Scientist: A phenylalanine sits near the end of a strand in our target, a DUF1918 domain-containing protein from Nocardiaceae, and an 82-residue minibinder is modelled against it.

The target sequence is: MHAEPGDWLVVKGTIVDTPDDVGQIVEVRQADGGTPYRVRWLRNDHEALLFPGPDAHVVTAADKLKADSHEQSRIAELQQAIARQPQARRA

The starting binder is: GRIIRARLRSVLTKKFLTFTFYFDGEEYEVEFPLPENYSEEIYEEYKDIAIRYFPIEKGLENYIVYELRQNENDFEIILERQ

This is the structural model for those sequences.
Amino acid sequence: MHAEPGDWLVVKGTIVDTPDDVGQIVEVRQADGGTPYRVRWLRNDHEALLFPGPDAHVVTAADKLKADSHEQSRIAELQQAIARQPQARRA
Amino acid sequence: GRIIRARLRSVLTKKFLTFTFYFDGEEYEVEFPLPENYSEEIYEEYKDIAIRYFPIEKGLENYIVYELRQNENDFEIILERQ
């Protein structure tokens, strides 16, 4: 596993109805980008030193930004579709 | 001084095993995602790793873990400066 500060860590939920945890990697101790990572979790804004397991993967800062931009565009399209729903004769 | 005392607790959730060190009025956490085949052997391995990293993360590199005392719900870690 390789990461740089600013990259993101995603820990997959392993049980039904358990959401993924997403955190930003704020510090990488190893010069080769190896574990462990200091991670700030989005859910609670708490930092921990994490030793990631096989259910975790790194998303680069660039890829995260791209994915967030696509999701924002998708949400905006849905909001526009809802706003264009016909209303009875009122404008 | 020459002797440092910290307290260590662990919490197991559905996703993580978290080791929390209490030292100098502050908390420091080390976390491991749980494998599907979690066991006492894996717990001990993760605990050993967390204990090794605690002094490094606190700038106590000149301290060595001298003793680990198990209490009912936690551990007392005693470090001695070399």

Colleague: That is the target's Phe51. The binder's third strand pairs with it and Leu49 through backbone hydrogen bonds, with a helix and a loop on the flanks. Every structure here is computed, and each effect reflects a model's assessment of the interface rather than a measurement. We compare each candidate with the template, the best design so far.

Scientist: The binder's helix residue Glu57 forms salt bridges with the target's Arg29 and Arg38, touches Leu49 and lies near the like-charged Glu27. Is predicted binding better after E57Y, or not?

Colleague: Not better; essentially unchanged, so the template stays. Tyr57 rests against the target's Arg38 and Leu49. Ring packing and relief from repulsion may offset the lost salt bridges.

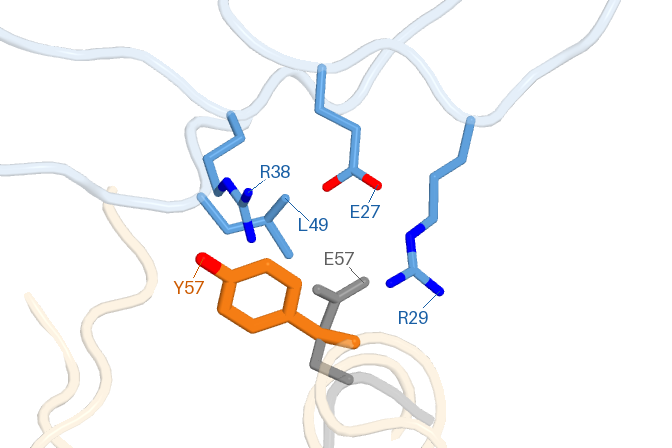
E57Y beside the target's Glu27, Arg29, Arg38 and Leu49, with the old side chain gray, the new one orange and target residues blue. Dashes in these pictures mark polar contacts in a single prediction; the text counts only contacts that most of the models share.

Scientist: The binder's loop residue Leu34 grazes the target's Asp55. From the helix, Ile49 contacts the target's Phe51, and Tyr53 its Pro36, Leu49 and Phe51. How does a candidate with L34A, I49V and Y53F stack up against the template?

Colleague: Behind it on predicted binding, with no reliable placement on the target. Trimming side chains may loosen the cover over the target's Phe51, but the three effects can't be separated.

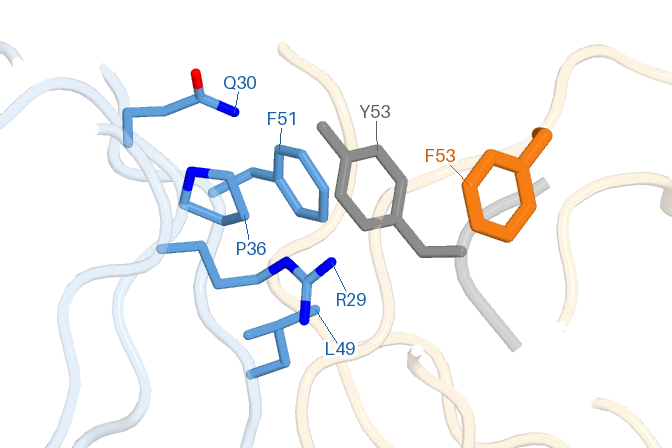
Y53F, overlaid on the earlier design's pose, near the target's Pro36, Leu49 and Phe51.

Scientist: What's the verdict on E57Q, at the glutamate bridging those two target arginines?

Colleague: Unfavourable, with weaker predicted binding and an uncertain pose. Since tyrosine is tolerated, charge can't be the whole story. Glutamine perhaps gives up the salt bridges without a ring's packing to compensate.

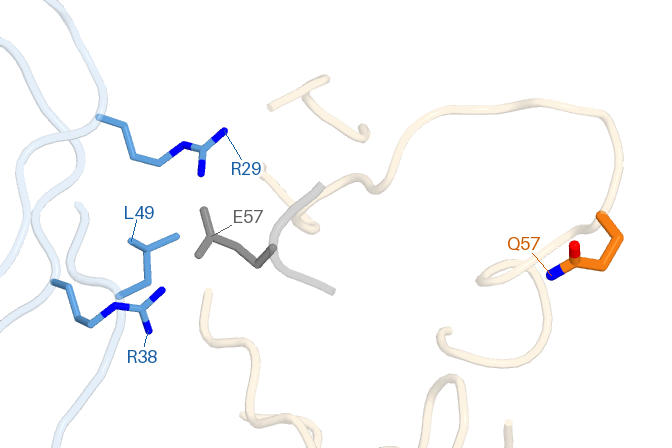
E57Q, overlaid on the earlier design's pose, with the target's Arg29, Arg38 and Leu49.

Scientist: In the binder's loop, Lys15 touches the target's Thr18, hydrogen-bonds to its Pro19 backbone and forms a salt bridge with Asp21. Does K15L improve predicted binding?

Colleague: No, it's worse, and the model can't settle on a pose. Leucine's side chain offers neither charge nor a hydrogen-bond donor, which this acidic stretch probably needs.

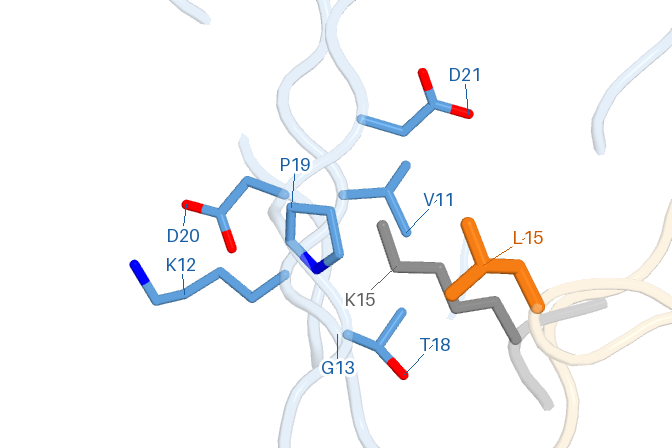
K15L with the target's Thr18, Pro19, Asp20 and Asp21.

Scientist: Val30, on the binder's pairing strand, touches only the target's Phe51. How does V30Y compare?

Colleague: Far ahead in predicted binding, and it becomes the template. Tyr30 reaches both Leu49 and Phe51 on the target, so the larger side chain probably buries more of that hydrophobic patch. This comes despite binder Lys14 losing contact with the target's Ile15.

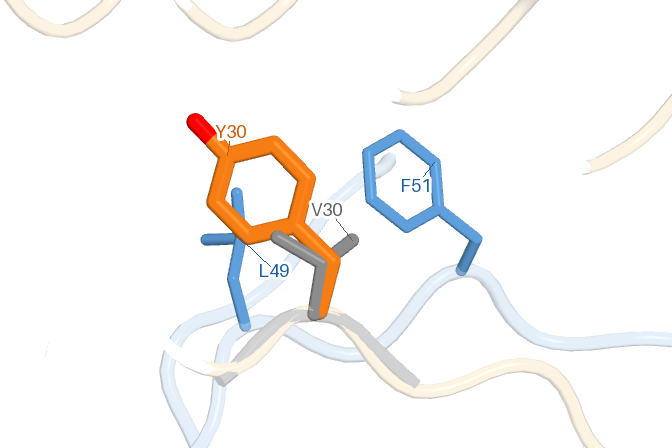
V30Y against the target's Leu49 and Phe51.

Scientist: With Tyr30 now spanning those two target residues, what's the verdict on Y30P?

Colleague: Unfavourable: predicted binding weakens. Pro30 keeps only the target's Phe51, and neighbouring binder Glu29 loses its backbone hydrogen bond to the target's Leu49. Proline's constrained backbone probably distorts the paired strand.

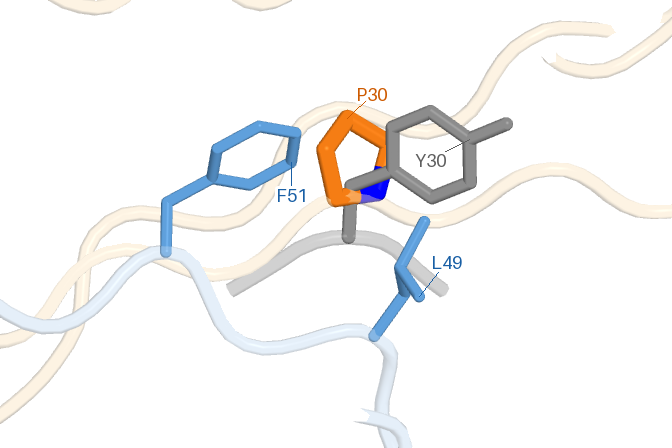
Y30P beside the target's Leu49 and Phe51.

Scientist: Phe16, on the binder's second strand, nestles against the target's Val11, Asp21 and Trp41. Is binding expected to be better after F16Q?

Colleague: No, worse. Gln16 makes no consistent contact with the target. A flexible polar side chain seems a poor replacement for a broad ring beside valine and tryptophan.

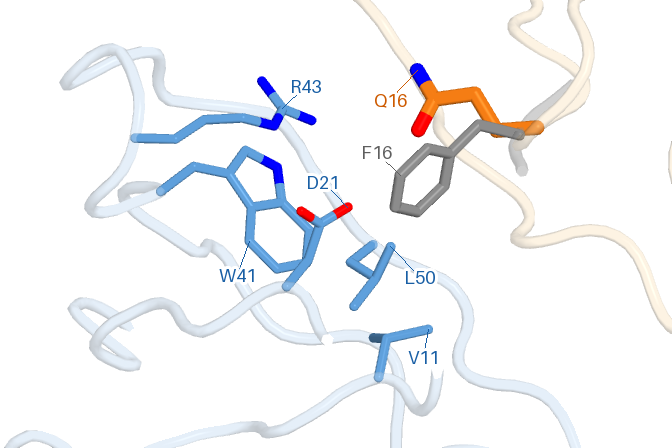
F16Q near the target's Val11, Asp21 and Trp41.

Scientist: The binder's Glu31 hydrogen-bonds to the target's Trp41, touches Ala48 and pairs its backbone with Leu49 and Phe51. Where does E31Q stand against the template?

Colleague: Ahead on predicted binding, so it is carried forward. Gln31 makes the same contacts, which leaves the gain unexplained by them. A neutral amide may simply be easier to bury than a carboxylate while retaining the shape and hydrogen bond.

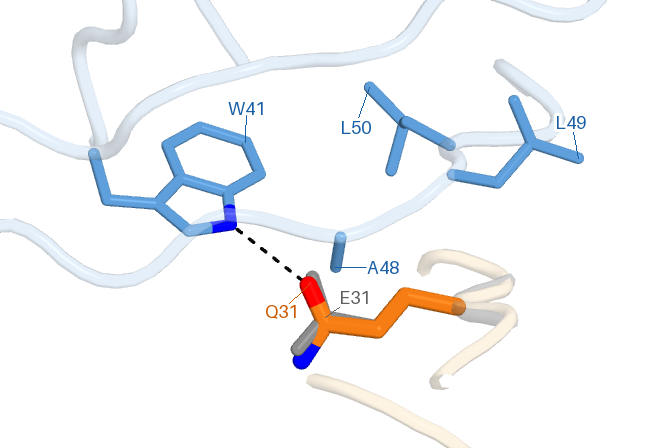
E31Q with the target's Trp41, Ala48, Leu49 and Leu50.

Scientist: Along that binder strand, Glu29 pairs with the target's Leu49, Phe32 contacts Phe51, and Pro33 meets Val11, Leu50 and Pro52. What's the verdict on E29D, F32P and P33A together?

Colleague: Strongly unfavourable, with much weaker predicted binding and no dependable pose. Proline at 32 removes a ring and could disrupt the strand, though no single substitution can be blamed.

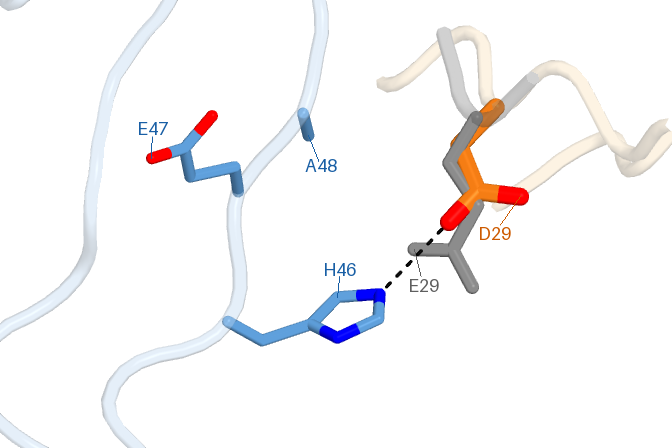
E29D near the target's His46, Glu47 and Ala48.

Scientist: Binder Gln31 still has its hydrogen bond to the target's Trp41, its Ala48 contact and its backbone pairing. Is predicted binding better after Q31Y?

Colleague: No, far worse, and the binder's position becomes uncertain. Glutamate and glutamine both fit, so a bulky ring may crowd this spot and prevent the strands from meeting.

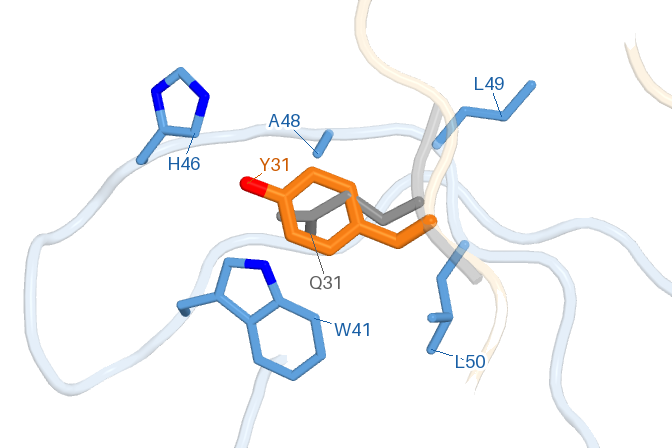
Q31Y among the target's Trp41, His46, Ala48 and Leu50.

Scientist: In this template, Phe16 touches the target's Asp21, Trp41 and Leu50, Tyr30 covers its Leu49 and Phe51, and Glu57 has a salt bridge with Arg38. How does combining F16L, Y30V and E57Y stack up?

Colleague: Far behind in predicted binding. Leu16 only brushes the target's Asp21 and Leu50, Val30 retains both partners, and Tyr57 lies against Arg29, Pro36 and Leu49. Undoing the earlier gain at 30 and shrinking 16 could both contribute.

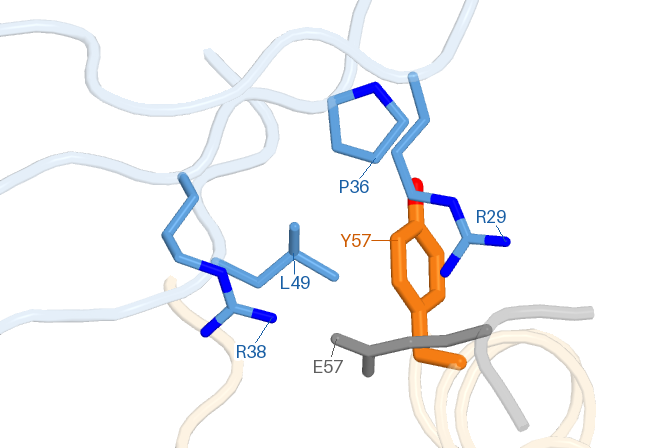
E57Y with the target's Arg29, Pro36, Arg38 and Leu49.

Scientist: The binder's Tyr53 sits on the target's Pro36, Leu49 and Phe51. What's the verdict on Y53F alone?

Colleague: Unfavourable; predicted binding drops. Phe53 keeps all three contacts and adds the target's Arg29, so the contacts don't account for it. The hydroxyl may suit the polar rim of this patch.

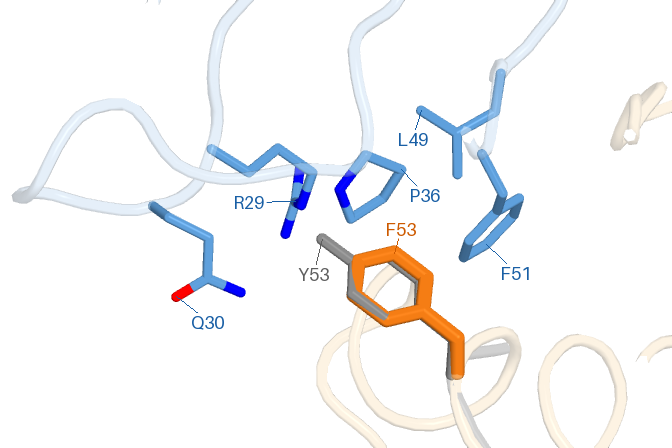
Y53F beside the target's Arg29, Gln30, Pro36, Leu49 and Phe51.

Scientist: From that same tyrosine, with the same partners, does Y53L give better predicted binding?

Colleague: It's worse as well. Leu53 reaches only the target's Phe51, which binder Tyr30 no longer touches. Taken with the phenylalanine result, this suggests that both tyrosine's reach and its hydroxyl matter.

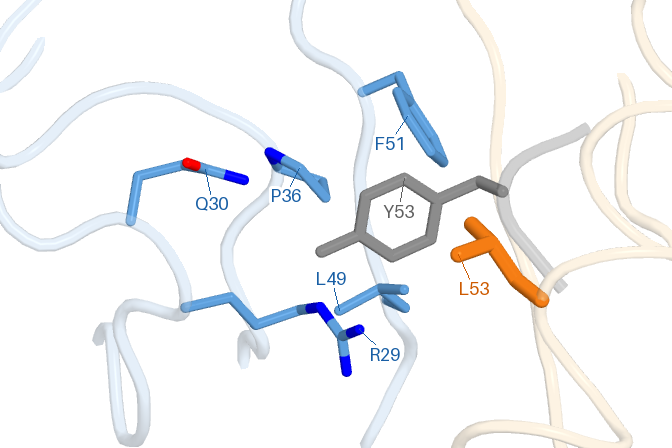
Y53L near the target's Pro36, Leu49 and Phe51.

Scientist: Binder Glu29 now contributes just its backbone hydrogen bond to the target's Leu49. How does E29N compare with the template?

Colleague: Behind it in predicted binding. Asn29 preserves that bond and even adds contact with the target's Ala48. Asparagine's weak preference for strands could be responsible, but the contacts offer no explanation.

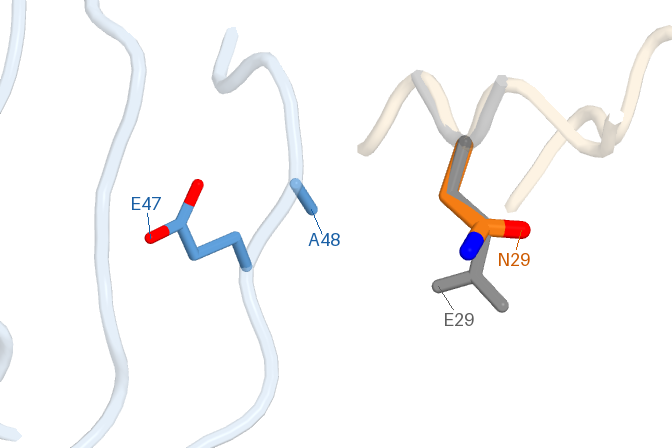
E29N next to the target's Glu47 and Ala48.

Scientist: Take that backbone-paired Glu29 again, along with Tyr30 on the target's Leu49 and Phe51, and Pro33 on its Val11, Leu50 and Pro52. What's the verdict on E29L, Y30M and P33W?

Colleague: Favourable: predicted binding improves, and all three enter the template. Leu29 keeps the pairing and touches the target's Ala48, while Met30 contacts only Leu49. Trp33 lies across the target's Pro52, Gly53 and Pro54 and gains a backbone hydrogen bond to Phe51, plausibly because it has the NH that proline lacks. Binder Glu57 also regains its salt bridge with the target's Arg29. The credit belongs to the set.

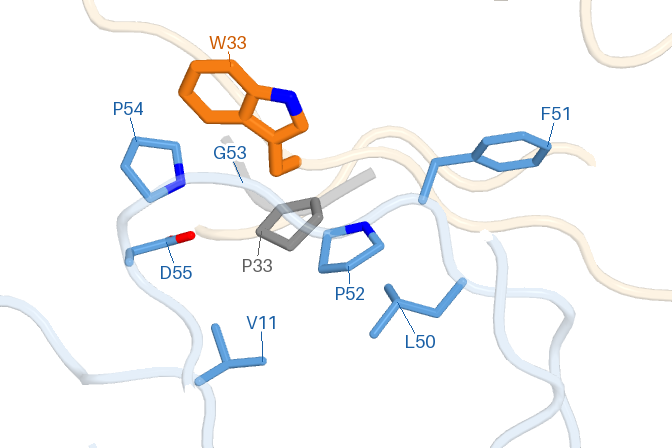
P33W with the target's Phe51, Pro52, Gly53 and Pro54.

Scientist: Binder Lys15 now bonds to the target's Val11 and Pro19 backbones and to Asp21. Phe16 contacts the target's Val11, Trp41 and Leu50, and Trp33 covers the loop after Phe51. Is predicted binding better with K15Y, F16I and W33H?

Colleague: No, much worse. Tyr15 shifts to the target's Thr14 and Ile15, and Ile16 has no stable contact. His33 keeps the backbone bond but trades the loop for the target's Val11 and Leu50. Several anchors seem to weaken at once, so their shares are unclear.

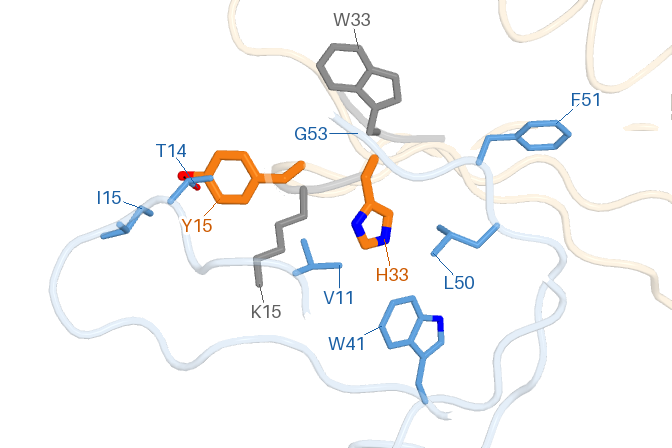
W33H and K15Y with the target's Val11, Thr14, Ile15, Leu50 and Phe51.

Scientist: The binder's loop residue Lys14 forms a salt bridge with the target's Asp17. How does K14Q stack up?

Colleague: Roughly level on predicted binding, so the template stands. Gln14 just skims the target's Thr14. The lost salt bridge is probably exposed to water and worth little.

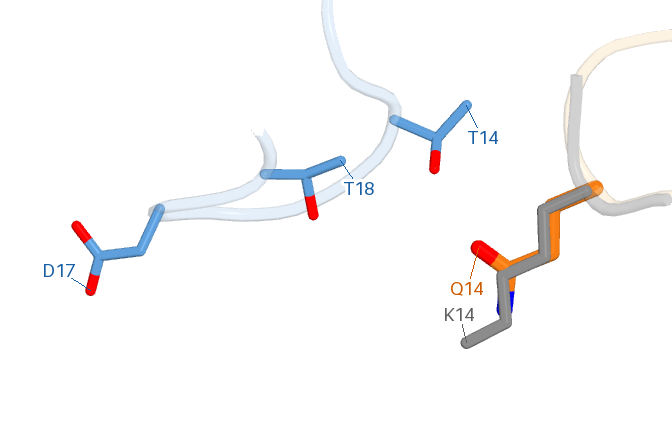
K14Q near the target's Thr14, Asp17 and Thr18.

Scientist: And the verdict on F16L by itself, where the ring meets the target's Val11, Trp41 and Leu50?

Colleague: Strongly unfavourable, with far weaker predicted binding. Leu16 scarcely reaches the target's Leu50, and binder Lys15 loses its bonds to Pro19 and Asp21, pairing with Asp55 instead. Hydrophobicity alone appears insufficient: the ring probably fills the site and helps position the adjacent loop.

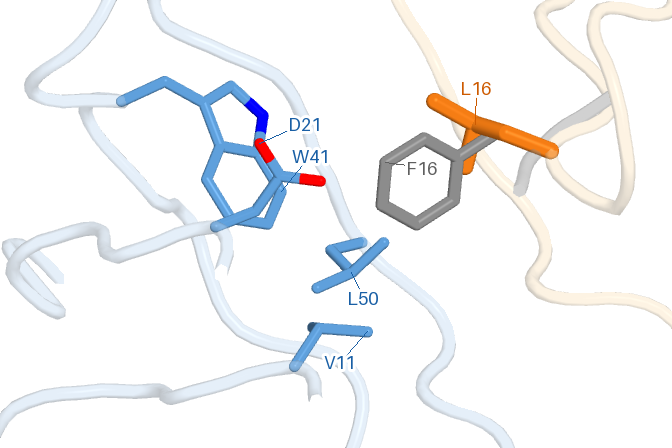
F16L with the target's Val11, Asp21, Trp41 and Leu50.

Scientist: Which design comes out best overall?

Colleague: The template carrying E29L, V30M, E31Q and P33W relative to the start. It has a confidently modelled interface and is predicted to bind far better than the starting binder.

Its sequence is: GRIIRARLRSVLTKKFLTFTFYFDGEEYLMQFWLPENYSEEIYEEYKDIAIRYFPIEKGLENYIVYELRQNENDFEIILERQ

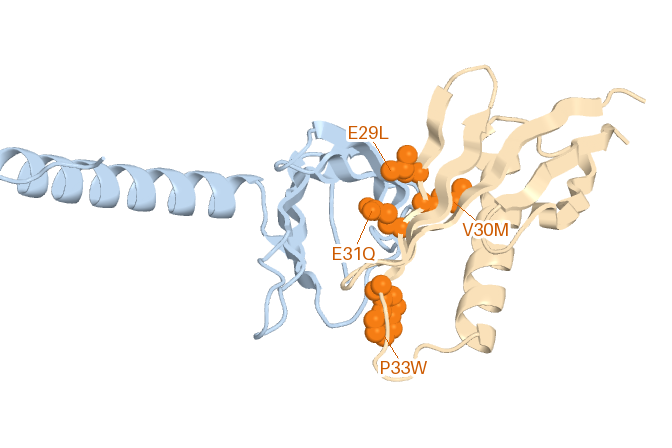
The final complex, with the target pale blue, the binder pale orange and side chains that differ from the start as orange spheres.

Scientist: So what does this target want from a binder?

Colleague: The predictions favour an unbroken strand at binder positions 29 to 33, paired with the backbone of the target's Leu49 and Phe51. Position 30 does best with a sizeable side chain over that patch, either tyrosine or methionine in combination with Leu29 and Trp33. Position 31 prefers glutamine, hydrogen-bonded to the target's Trp41.

On one flank, they favour the binder's Phe16 against the target's Val11, Trp41 and Leu50, with Lys15 engaging Asp21 and nearby backbone. On the other, they favour the binder's Tyr53 over the target's Pro36, Leu49 and Phe51, with glutamate or tyrosine at 57 facing the arginines. Binder position 14 tolerates losing its charge.

The predictions argue against proline in the middle of the pairing strand, asparagine at 29, a bulky ring at 31, leucine at 15, glutamine at 57, and giving up either the phenylalanine at 16 or the tyrosine at 53.